# Designing a nanobody against a NERD domain-containing protein

The target is a NERD domain-containing protein from Tetragenococcus osmophilus.

Target sequence: MRQESHDLQYLEVLFDRNGLTSEEVKEYQKLSKGYQGEVEFDKLCQYFLNEEMSILDDITLFWNKNVTQIDKIIASEKVIYIIDIKNYYGNYRYENHCWTVNENILSNNIYEQLLRTVHITQQLFSQNGVKKTVKGVLAFINPSSQIEIVDTVDVLTLSSMQISQWLMTLQVEFGSSLWQDVIKNYHIPSFLNLVASLSLSI

Starting nanobody, numbered sequentially rather than by an antibody scheme: QVQLVESGGGLVRTGGSLRLSCAASGSSYGKYYVKWYRQAPGLQREWIATILDGGLRQYASSVEGRFTGSRENEETVYLYLNNLEPEDTAVYYCEVLFVGTLETYWGQGTQVTVSS

Folding the sequences together gives this model.
């Protein structure tokens, strides 16, 4: 089970003491909801997936002066799933390369961020001889969310109800862990460089 | 407090059938998911079936086509074991996840013995 970030722990202490501004309260609530959604997803994974599936949480990637955060990686025998977990509620719609929430346009394109991470991860793995396909998964864990995807996107998008169905299909897939597969195919120094480029402590 | 009770095990000849049930006592509220496992003597516990709310079912390859899960009401889940073989001899367990709380519970198991 993953731990709270240092920023969330800090804001939580100040919240308990009524020491936050109204803007800091909003930031605290945002971080707290995000963490709660990630924990809920972890519990579903623990229930549905067997112990041989390779699961990595809270991975930070560096690539070309960019930093990107991955909530969860699940590695099967042939596919590496890059999972972005959202604990949003409301009516979400994706159309014309744009997200709306209850008809209000969002400034950030959630799919674009995830697809960029998928491309980065695929390139890094290919450069290090990993032959698994990398796929993006956008998971809306909040049961109060409603999701409508009008445009075609190369991302598996899951509502709250669909997450359990998807995890159930994964439990029949067995394969070497990402790290075991890398070890078998690389010298130890190359593996350490891959780990350093994929995993940063938060 | 939730207690899970498996029942329906027993002794049966090769080719026979049994119906196992998994019932929760002390709680009947909300959606839940059921997984069935079995453990033969000296072996690790083996997943055999998952039954989701809404009728979706999945089975391990070792039992597919012979075992069928069913939810006939909100409080009881059945696992029908058909064409039983001696290799199916095991203690059968259910594991229940309550979707609203994401809490999991295990039963104590029911013995199935298949004679040749």
């Amino acid at each position: 089970m993953r731990q709270e970030s240092h920023d969330l722990q800090y804001l939580e202490v100040l919240f308990d003491r009524n020491g936050l501004t109204s803007e800091e309260v909003k930031e605290y609530q945002k971080l707290s909801k995000g963490y709660q959604g990630e924990v809920e997803f972890d519990k579903l994974c623990q229930y549905f997936l067997n112990e041989e599936m390779s699961i990595l949480d809270d991975i930070t990637l560096f690539w070309n002066k960019n930093v990107t955060q991955i909530d969860k990686i699940i590695a099967s025998e042939k596919v590496i799933y890059i999972i972005d977990i959202k604990n949003y509620y409301g009516n979400y719609r994706y159309e014309n390369h744009c997200w709306t929430v209850n008809e209000n346009i969002l400034s950030n394109n959630i799919y674009e961020q995830l697809l960029r991470t998928v491309h980065i991860t695929q390139q890094l793995f290919s450069q290090n001889g990993v032959k698994k396909t990398v796929k993006g998964v956008l998971a809306f864990i909040n049961p109060s969310s409603q999701i409508e995807i009008v445009d075609t996107v190369d991302v598996l998008t899951l509502s709250s109800m669909q997450i359990s169905q998807w995890l159930m299909t994964l439990q029949v897939e067995f394969g070497s862990s990402l790290w075991q597969d890398v070890i078998k195919n690389y010298h130890i120094p190359s593996f350490l460089n891959l780990v350093a480029s994929l995993s940063l402590s938060i | 407090q939730v207690q899970l009770v498996e029942s329906g095990g027993g002794l049966v000849r090769t080719g026979g059938s049994l119906r196992l049930s998994c019932a929760a006592s002390g709680s009947s509220y909300g959606k839940y998911y059921v997984k069935w496992y079995r453990q033969a003597p000296g072996l690790q516990r083996e997943w055999i079936a998952t039954i989701l709310d809404g009728g979706l079912r999945q089975y391990a390859s070792s039992v597919e086509g012979r075992f069928t899960g069913s939810r006939e009401n909100e409080e009881t889940v059945y696992l029908y074991l058909n064409n039983l073989e001696p290799e199916d001899t095991a203690v059968y367990y259910c594991e229940v996840l309550f979707v609203g709380t994401l809490e999991t519970y295990w039963g104590q198991g029911t013995q199935v013995t298949v004679s040749s």

All structures and outcomes here are computed rather than measured, so every effect on binding is a prediction.

## Trial 1: E95I

Q: What happens when the nanobody's Glu95, in CDR3, becomes isoleucine?

A: E95I is inferior by the score to the starting design, which remains the reference. Glu95 rests against target Tyr47 and hydrogen-bonds to it through its own backbone, whereas the variant has no reliable docked position. Isoleucine keeps that backbone, so its branched shape or lack of charge may be responsible.

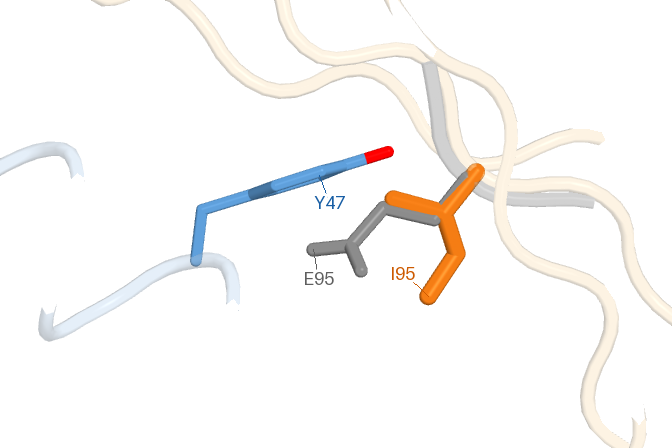
E95I near target Tyr47, overlaid on the reference pose, with the old side chain gray, the new one orange and target residues blue. Only one of the repeated predictions is pictured each time, with dashes for its possible hydrogen bonds; the text follows the consensus of the predictions, so the two can differ.

## Trial 2: Q58F

Q: How does phenylalanine fare in place of CDR2's Gln58?

A: The score rates Q58F inferior. Gln58 lies against target Met168 and Val172, seemingly good partners for a hydrophobic ring, yet the modeled binding mode becomes uncertain. The ring may be too bulky here.

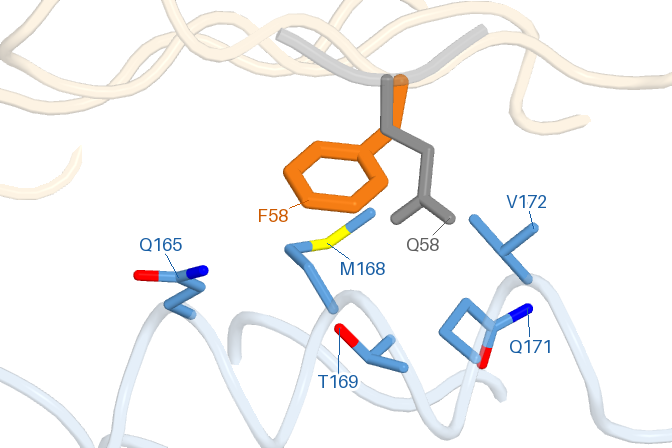
Q58F with target Gln165, Met168, Thr169, Gln171 and Val172.

## Trial 3: Y33R

Q: What does arginine do in place of Tyr33, in CDR1?

A: Y33R is inferior by the score. Tyr33 sits against target Tyr47, Phe48 and Ser164, and its backbone hydrogen-bonds to Tyr47. With arginine, no dependable placement emerges. A flexible, charged chain probably suits this aromatic patch less well than a ring.

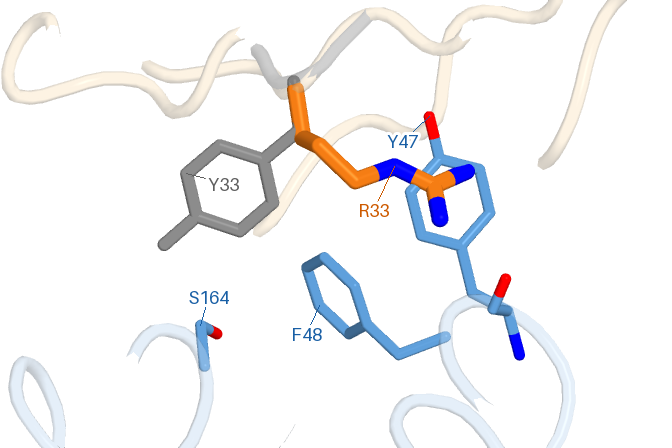
Y33R overlaid on the reference pose, with target Tyr47, Phe48 and Ser164.

## Trial 4: T104K

Q: And if CDR3's Thr104 becomes lysine?

A: By the score, T104K is inferior. Thr104 is another neighbor of target Tyr47, and the lysine variant cannot be docked with confidence. A compact side chain may fit beside that ring better than a long, charged one.

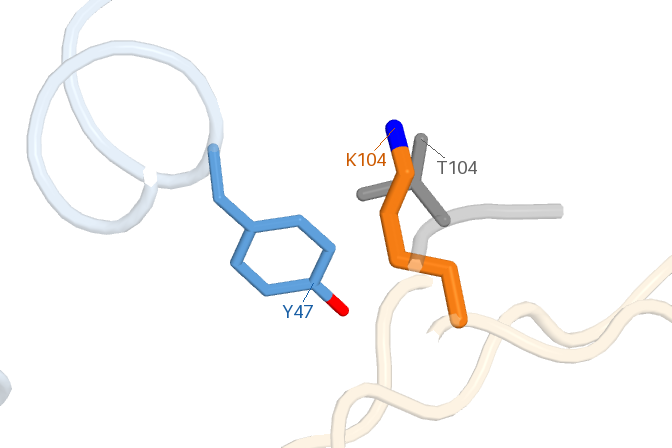
T104K beside target Tyr47.

## Trial 5: G54D

Q: What comes of giving CDR2's Gly54 an aspartate side chain?

A: G54D is superior by the score and becomes the reference. Gly54 has no consistent contact with the target, while Asp54 hydrogen-bonds to target Gln165. A carboxylate is a natural acceptor for a glutamine amide, and this added bond plausibly explains the gain.

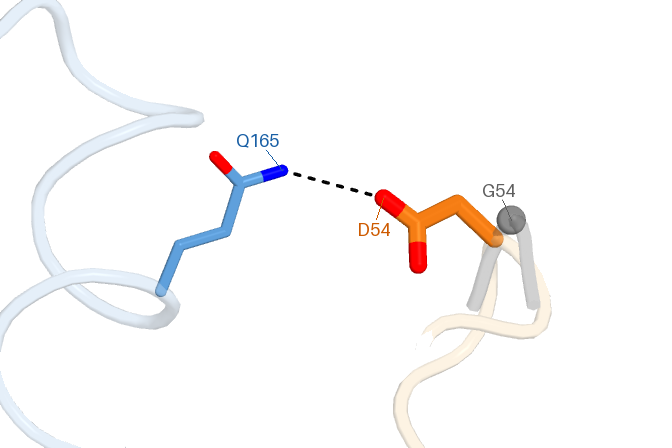
G54D beside target Gln165.

## Trial 6: Y33M

Q: How does methionine compare with the nanobody's Tyr33?

A: Y33M comes out far inferior by the score. In the new reference, Tyr33 hydrogen-bonds to target Ser164 as well as contacting Tyr47 and Phe48. With methionine, the complex is no longer well defined. Hydrophobicity alone seems insufficient without a flat ring or a good hydrogen-bonding group.

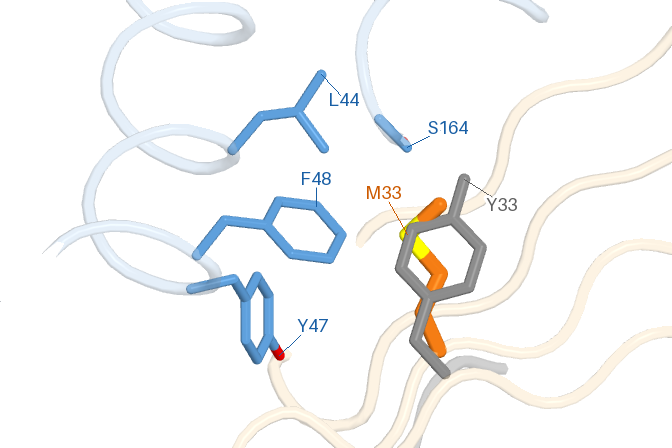
Y33M with target Leu44, Tyr47, Phe48 and Ser164.

## Trial 7: L102D

Q: What if Leu102, in CDR3, becomes aspartate?

A: The score finds L102D far inferior. Leu102 leans on target Glu40, Lys43 and Leu44 along one helix, and the variant has no trustworthy docked position. Aspartate could in principle pair with Lys43, but it gives up nonpolar surface and may repel Glu40.

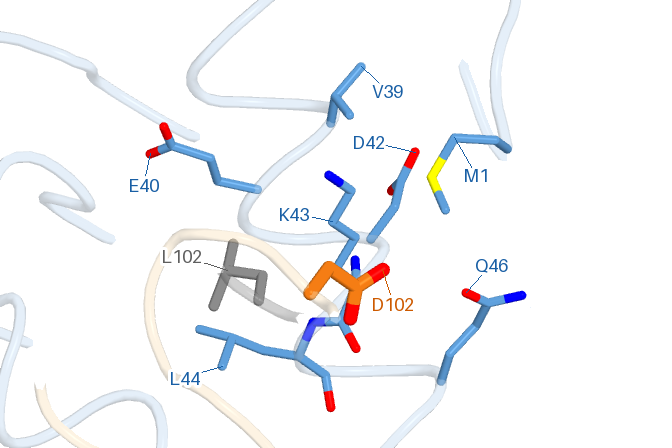
L102D overlaid on the reference pose, with target residues including Glu40, Lys43 and Leu44.

## Trial 8: K35R/V96L/L97D

Q: What follows from changing CDR1's Lys35 together with CDR3's Val96 and Leu97?

A: K35R/V96L/L97D is far inferior by the score, and its placement is uncertain. In the reference, Lys35 lies against target Tyr47 and forms hydrogen bonds with it, Leu97 presses on it, and Val96 only grazes it. Putting aspartate beside that ring could be costly, but the three effects cannot be separated.

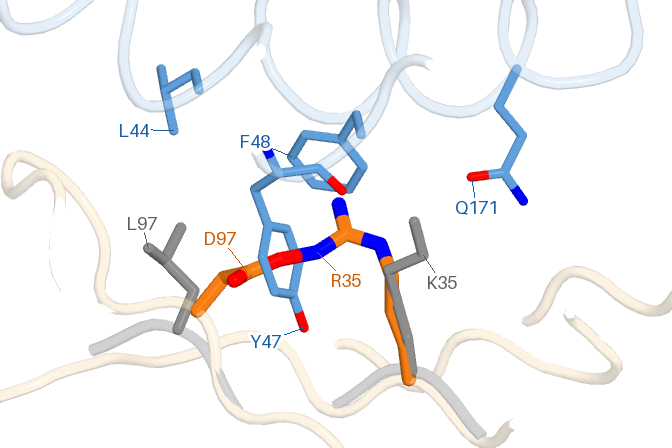
K35R and L97D overlaid on the reference pose, with target Leu44, Tyr47, Phe48 and Gln171.

## Trial 9: L52V/E95L/V96I

Q: How do valine at CDR2 position 52, leucine at 95 and isoleucine at 96 fare together?

A: By the score, L52V/E95L/V96I is far inferior, with no convincing binding mode. Leu52 spans target Phe48, Gln165 and Met168, a reach that valine may lack. Glu95 and Val96, beside target Tyr47, change too, so no single substitution can be blamed.

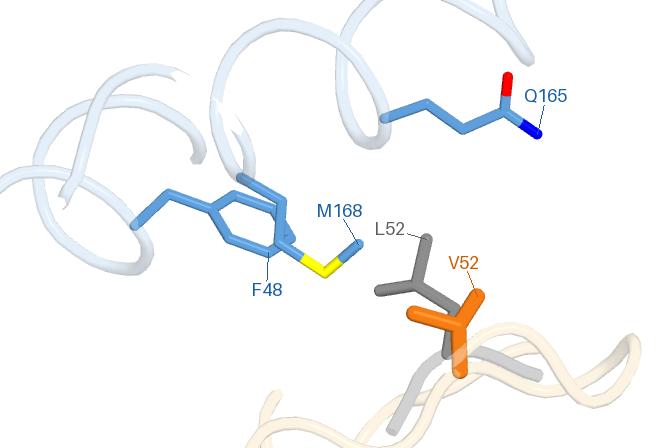
L52V overlaid on the reference pose, with target Phe48, Gln165 and Met168.

## Trial 10: Y33I/K35R/L102K

Q: What is the effect of replacing the nanobody's Tyr33, Lys35 and Leu102 at once?

A: Y33I/K35R/L102K proves far inferior by the score. The variant, which docks unreliably, loses the ring beside target Tyr47 and Phe48, enlarges a hydrogen-bonding partner of Tyr47, and puts positive charge near target Lys43. Any of these could contribute.

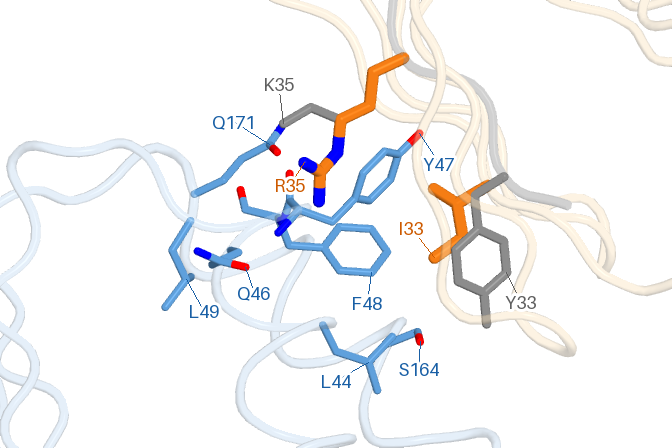
Y33I and K35R overlaid on the reference pose, with target residues including Tyr47, Phe48 and Ser164.

## Trial 11: Y33H

Q: What does histidine do at the nanobody's position 33?

A: Y33H is superior by the score and joins G54D in the reference. His33 retains tyrosine's packing against target Tyr47, Phe48 and Ser164 and its hydrogen bonds to Tyr47 and Ser164. Nearby, nanobody Lys35 gains a hydrogen bond to the Phe48 backbone. Unlike arginine, methionine and isoleucine, histidine preserves a polar aromatic ring, and its smaller size may allow a closer fit.

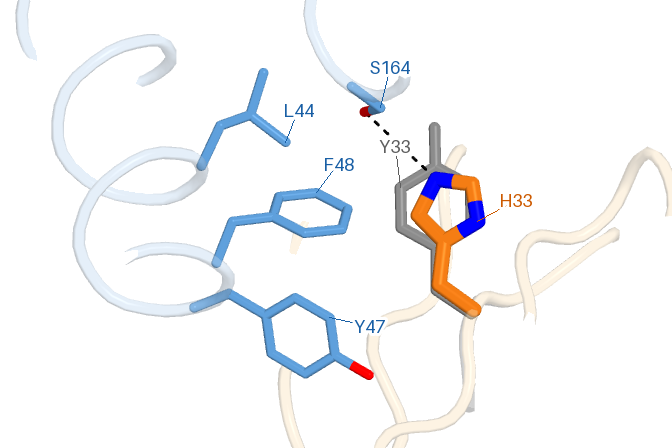
Y33H with target Leu44, Tyr47, Phe48 and Ser164.

## Trial 12: Y29D

Q: How does the design respond when CDR1's Tyr29 becomes aspartate?

A: Y29D is about level by the score, and the reference keeps Tyr29. Neither side chain makes lasting contact with the target, which probably explains why such a large chemical change matters so little.

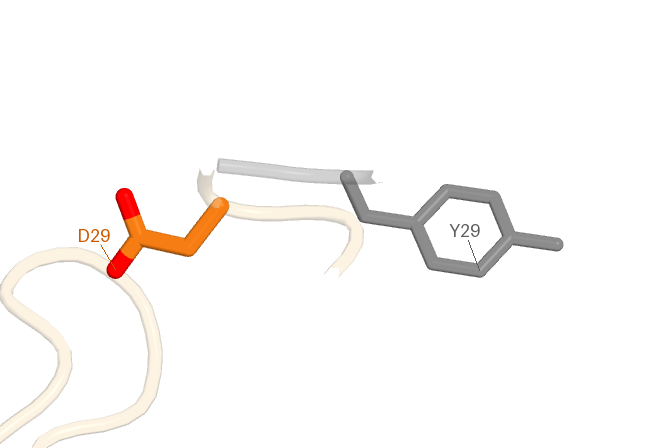
Y29D, with no target residue near enough to draw.

## Trial 13: V34A

Q: What results from trimming CDR1's Val34 to alanine?

A: The score places V34A far inferior to the reference. Val34 only brushes target Tyr47, and Ala34 gains a hydrogen bond to it through its own backbone. However, nanobody Lys35 loses its bond to the target's Phe48 backbone, and nanobody Gln58 loses contact with target Val172. Valine may support the fold that positions these residues.

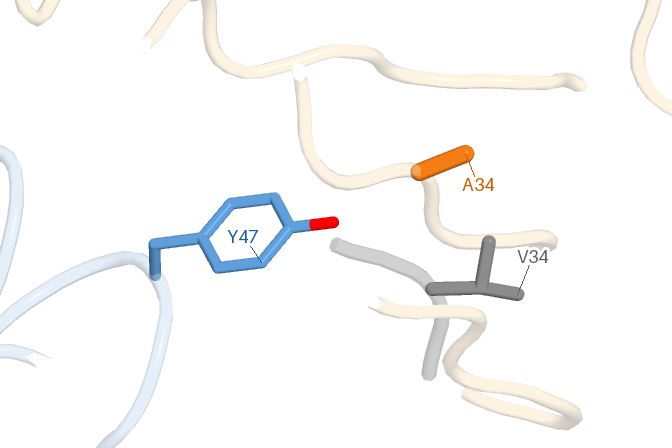
V34A beside target Tyr47.

## Trial 14: K35Q/R57I/L97Y

Q: What happens with glutamine at 35, isoleucine at 57 and tyrosine at 97, one change in each CDR?

A: K35Q/R57I/L97Y is far inferior by the score and leaves the docking unresolved. Glutamine may not reproduce Lys35's bonds to the backbone of target Tyr47 and Phe48, and tyrosine may crowd Leu97's place beside Tyr47. Arg57 has only marginal contact with target Met168. The individual effects remain unknown.

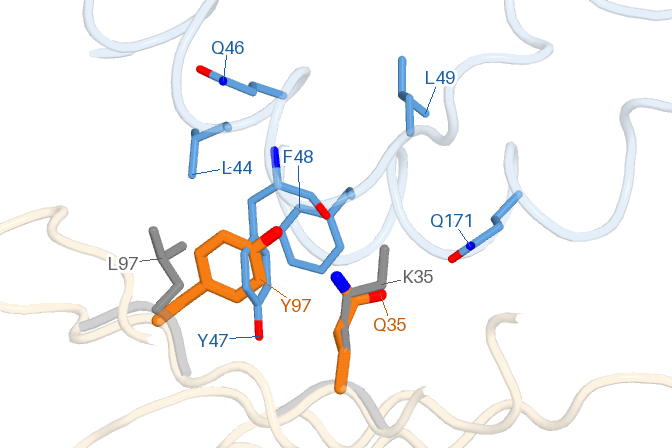
K35Q and L97Y overlaid on the reference pose, with target residues including Leu44, Tyr47 and Phe48.

## Trial 15: T104P

Q: How does proline fare in place of the nanobody's Thr104?

A: By the score, T104P is far inferior. Threonine's contact with target Tyr47 gives way to a poorly defined complex. Proline is compact, but it restricts the backbone and lacks an amide hydrogen, so it may distort CDR3.

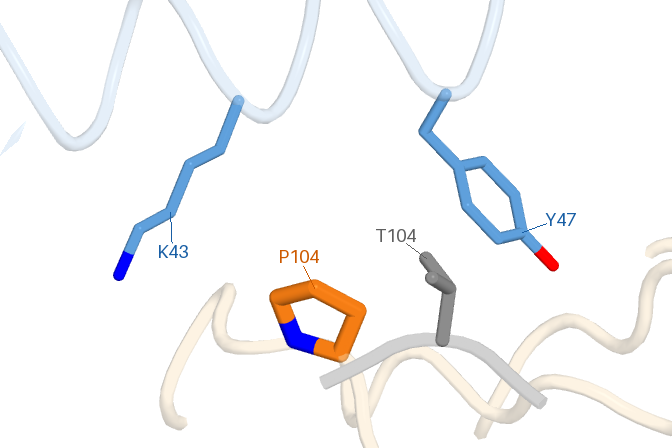
T104P with target Lys43 and Tyr47.

## Trial 16: L52I

Q: What if the nanobody's Leu52 becomes its isomer, isoleucine?

A: L52I is inferior by the score. Ile52 touches the same target residues: Phe48, Gln165 and Met168. Elsewhere, though, nanobody Lys35 loses its bond to the Phe48 backbone, and the nanobody's framework Trp47 loses contact with target Gln171. Branching closer to the backbone may shift how the whole nanobody sits.

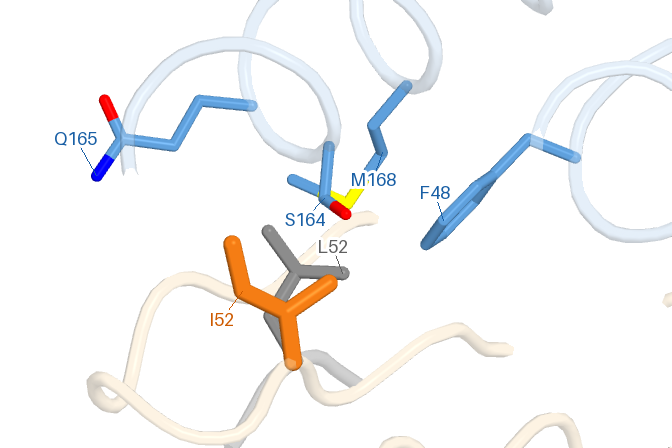
L52I with target Phe48, Ser164, Gln165 and Met168.

## Trial 17: R57T/Q58G/G100A

Q: What comes of shrinking CDR2's Arg57 and Gln58 while turning CDR3's Gly100 into alanine?

A: R57T/Q58G/G100A is far superior by the score, and all three changes enter the reference. Thr57, like arginine, only skims target Met168. Gly58 has much less contact than glutamine with target Met168 and Val172, and position 100 makes no stable contact before or after.

The new contacts appear elsewhere: nanobody Trp47 reaches target Val172, Leu52 reaches target Ser164, and Leu97 reaches target Leu44, although Lys35 loses its bond to the Phe48 backbone. Less bulk in CDR2 may let the surfaces settle together, consistent with the setback from Q58F, but no one change can take the credit.

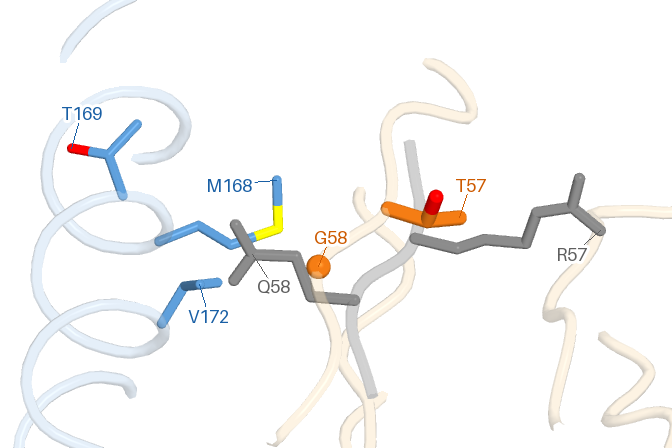
Q58G and R57T with target Met168, Thr169 and Val172.

## Trial 18: L56I

Q: How does isoleucine compare with CDR2's Leu56?

A: The score rates L56I roughly equal, so the reference keeps Leu56. Both side chains rest against target Gln165, suggesting that this contact tolerates either shape.

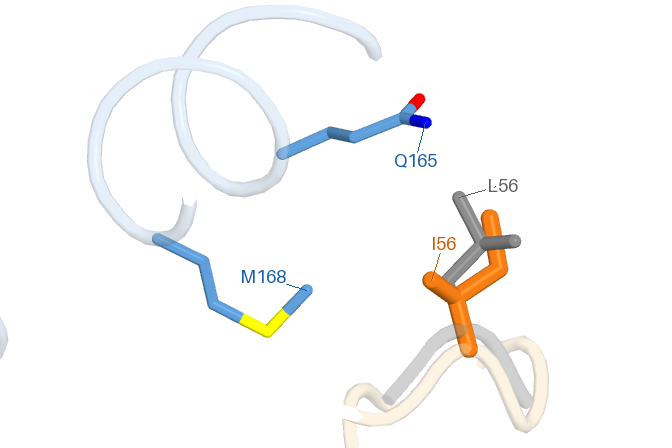
L56I with target Gln165 and Met168.

## The resulting design

The best design carries Y33H/G54D/R57T/Q58G/G100A. It is far superior to the start by the score, and its interface is predicted with confidence.

Final sequence: QVQLVESGGGLVRTGGSLRLSCAASGSSYGKYHVKWYRQAPGLQREWIATILDDGLTGYASSVEGRFTGSRENEETVYLYLNNLEPEDTAVYYCEVLFVATLETYWGQGTQVTVSS

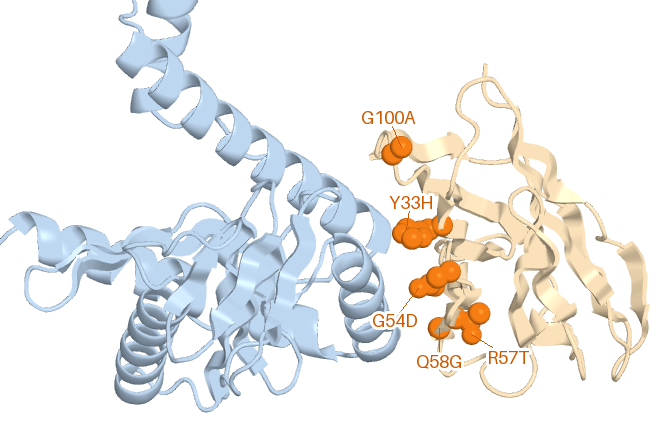
The whole final complex, with the target pale blue, the nanobody pale orange and side chains that differ from the start as orange spheres.

## What this target wants from a binder

The predictions favor a binder that covers two helical patches of the target. The first centers on Tyr47, surrounded by nanobody His33, Lys35, Glu95, Leu97 and Thr104. Position 33 seems to need a polar aromatic ring, with histidine ahead of tyrosine. Glutamate is favored at 95, threonine at 104, and leucine at 102 against target Glu40, Lys43 and Leu44. Lys35 and Leu97 look worth keeping, though they were only changed in combinations.

The second patch runs from target Ser164 to Gly175. Here the models favor nanobody Leu52 against Met168 and its neighbors, a hydrogen-bond acceptor such as Asp54 for Gln165, and leucine or isoleucine at 56. Nanobody Trp47 covers target Gln171, Val172 and Gly175, while Thr50 touches Met168 and hydrogen-bonds to Gln171. Small residues at 57 and 58 are favored as a set with Ala100.

The predictions argue against nonaromatic residues at nanobody position 33, alanine at 34, isoleucine at 52 or 95, a bulky ring at 58, aspartate at 102, and lysine or proline at 104.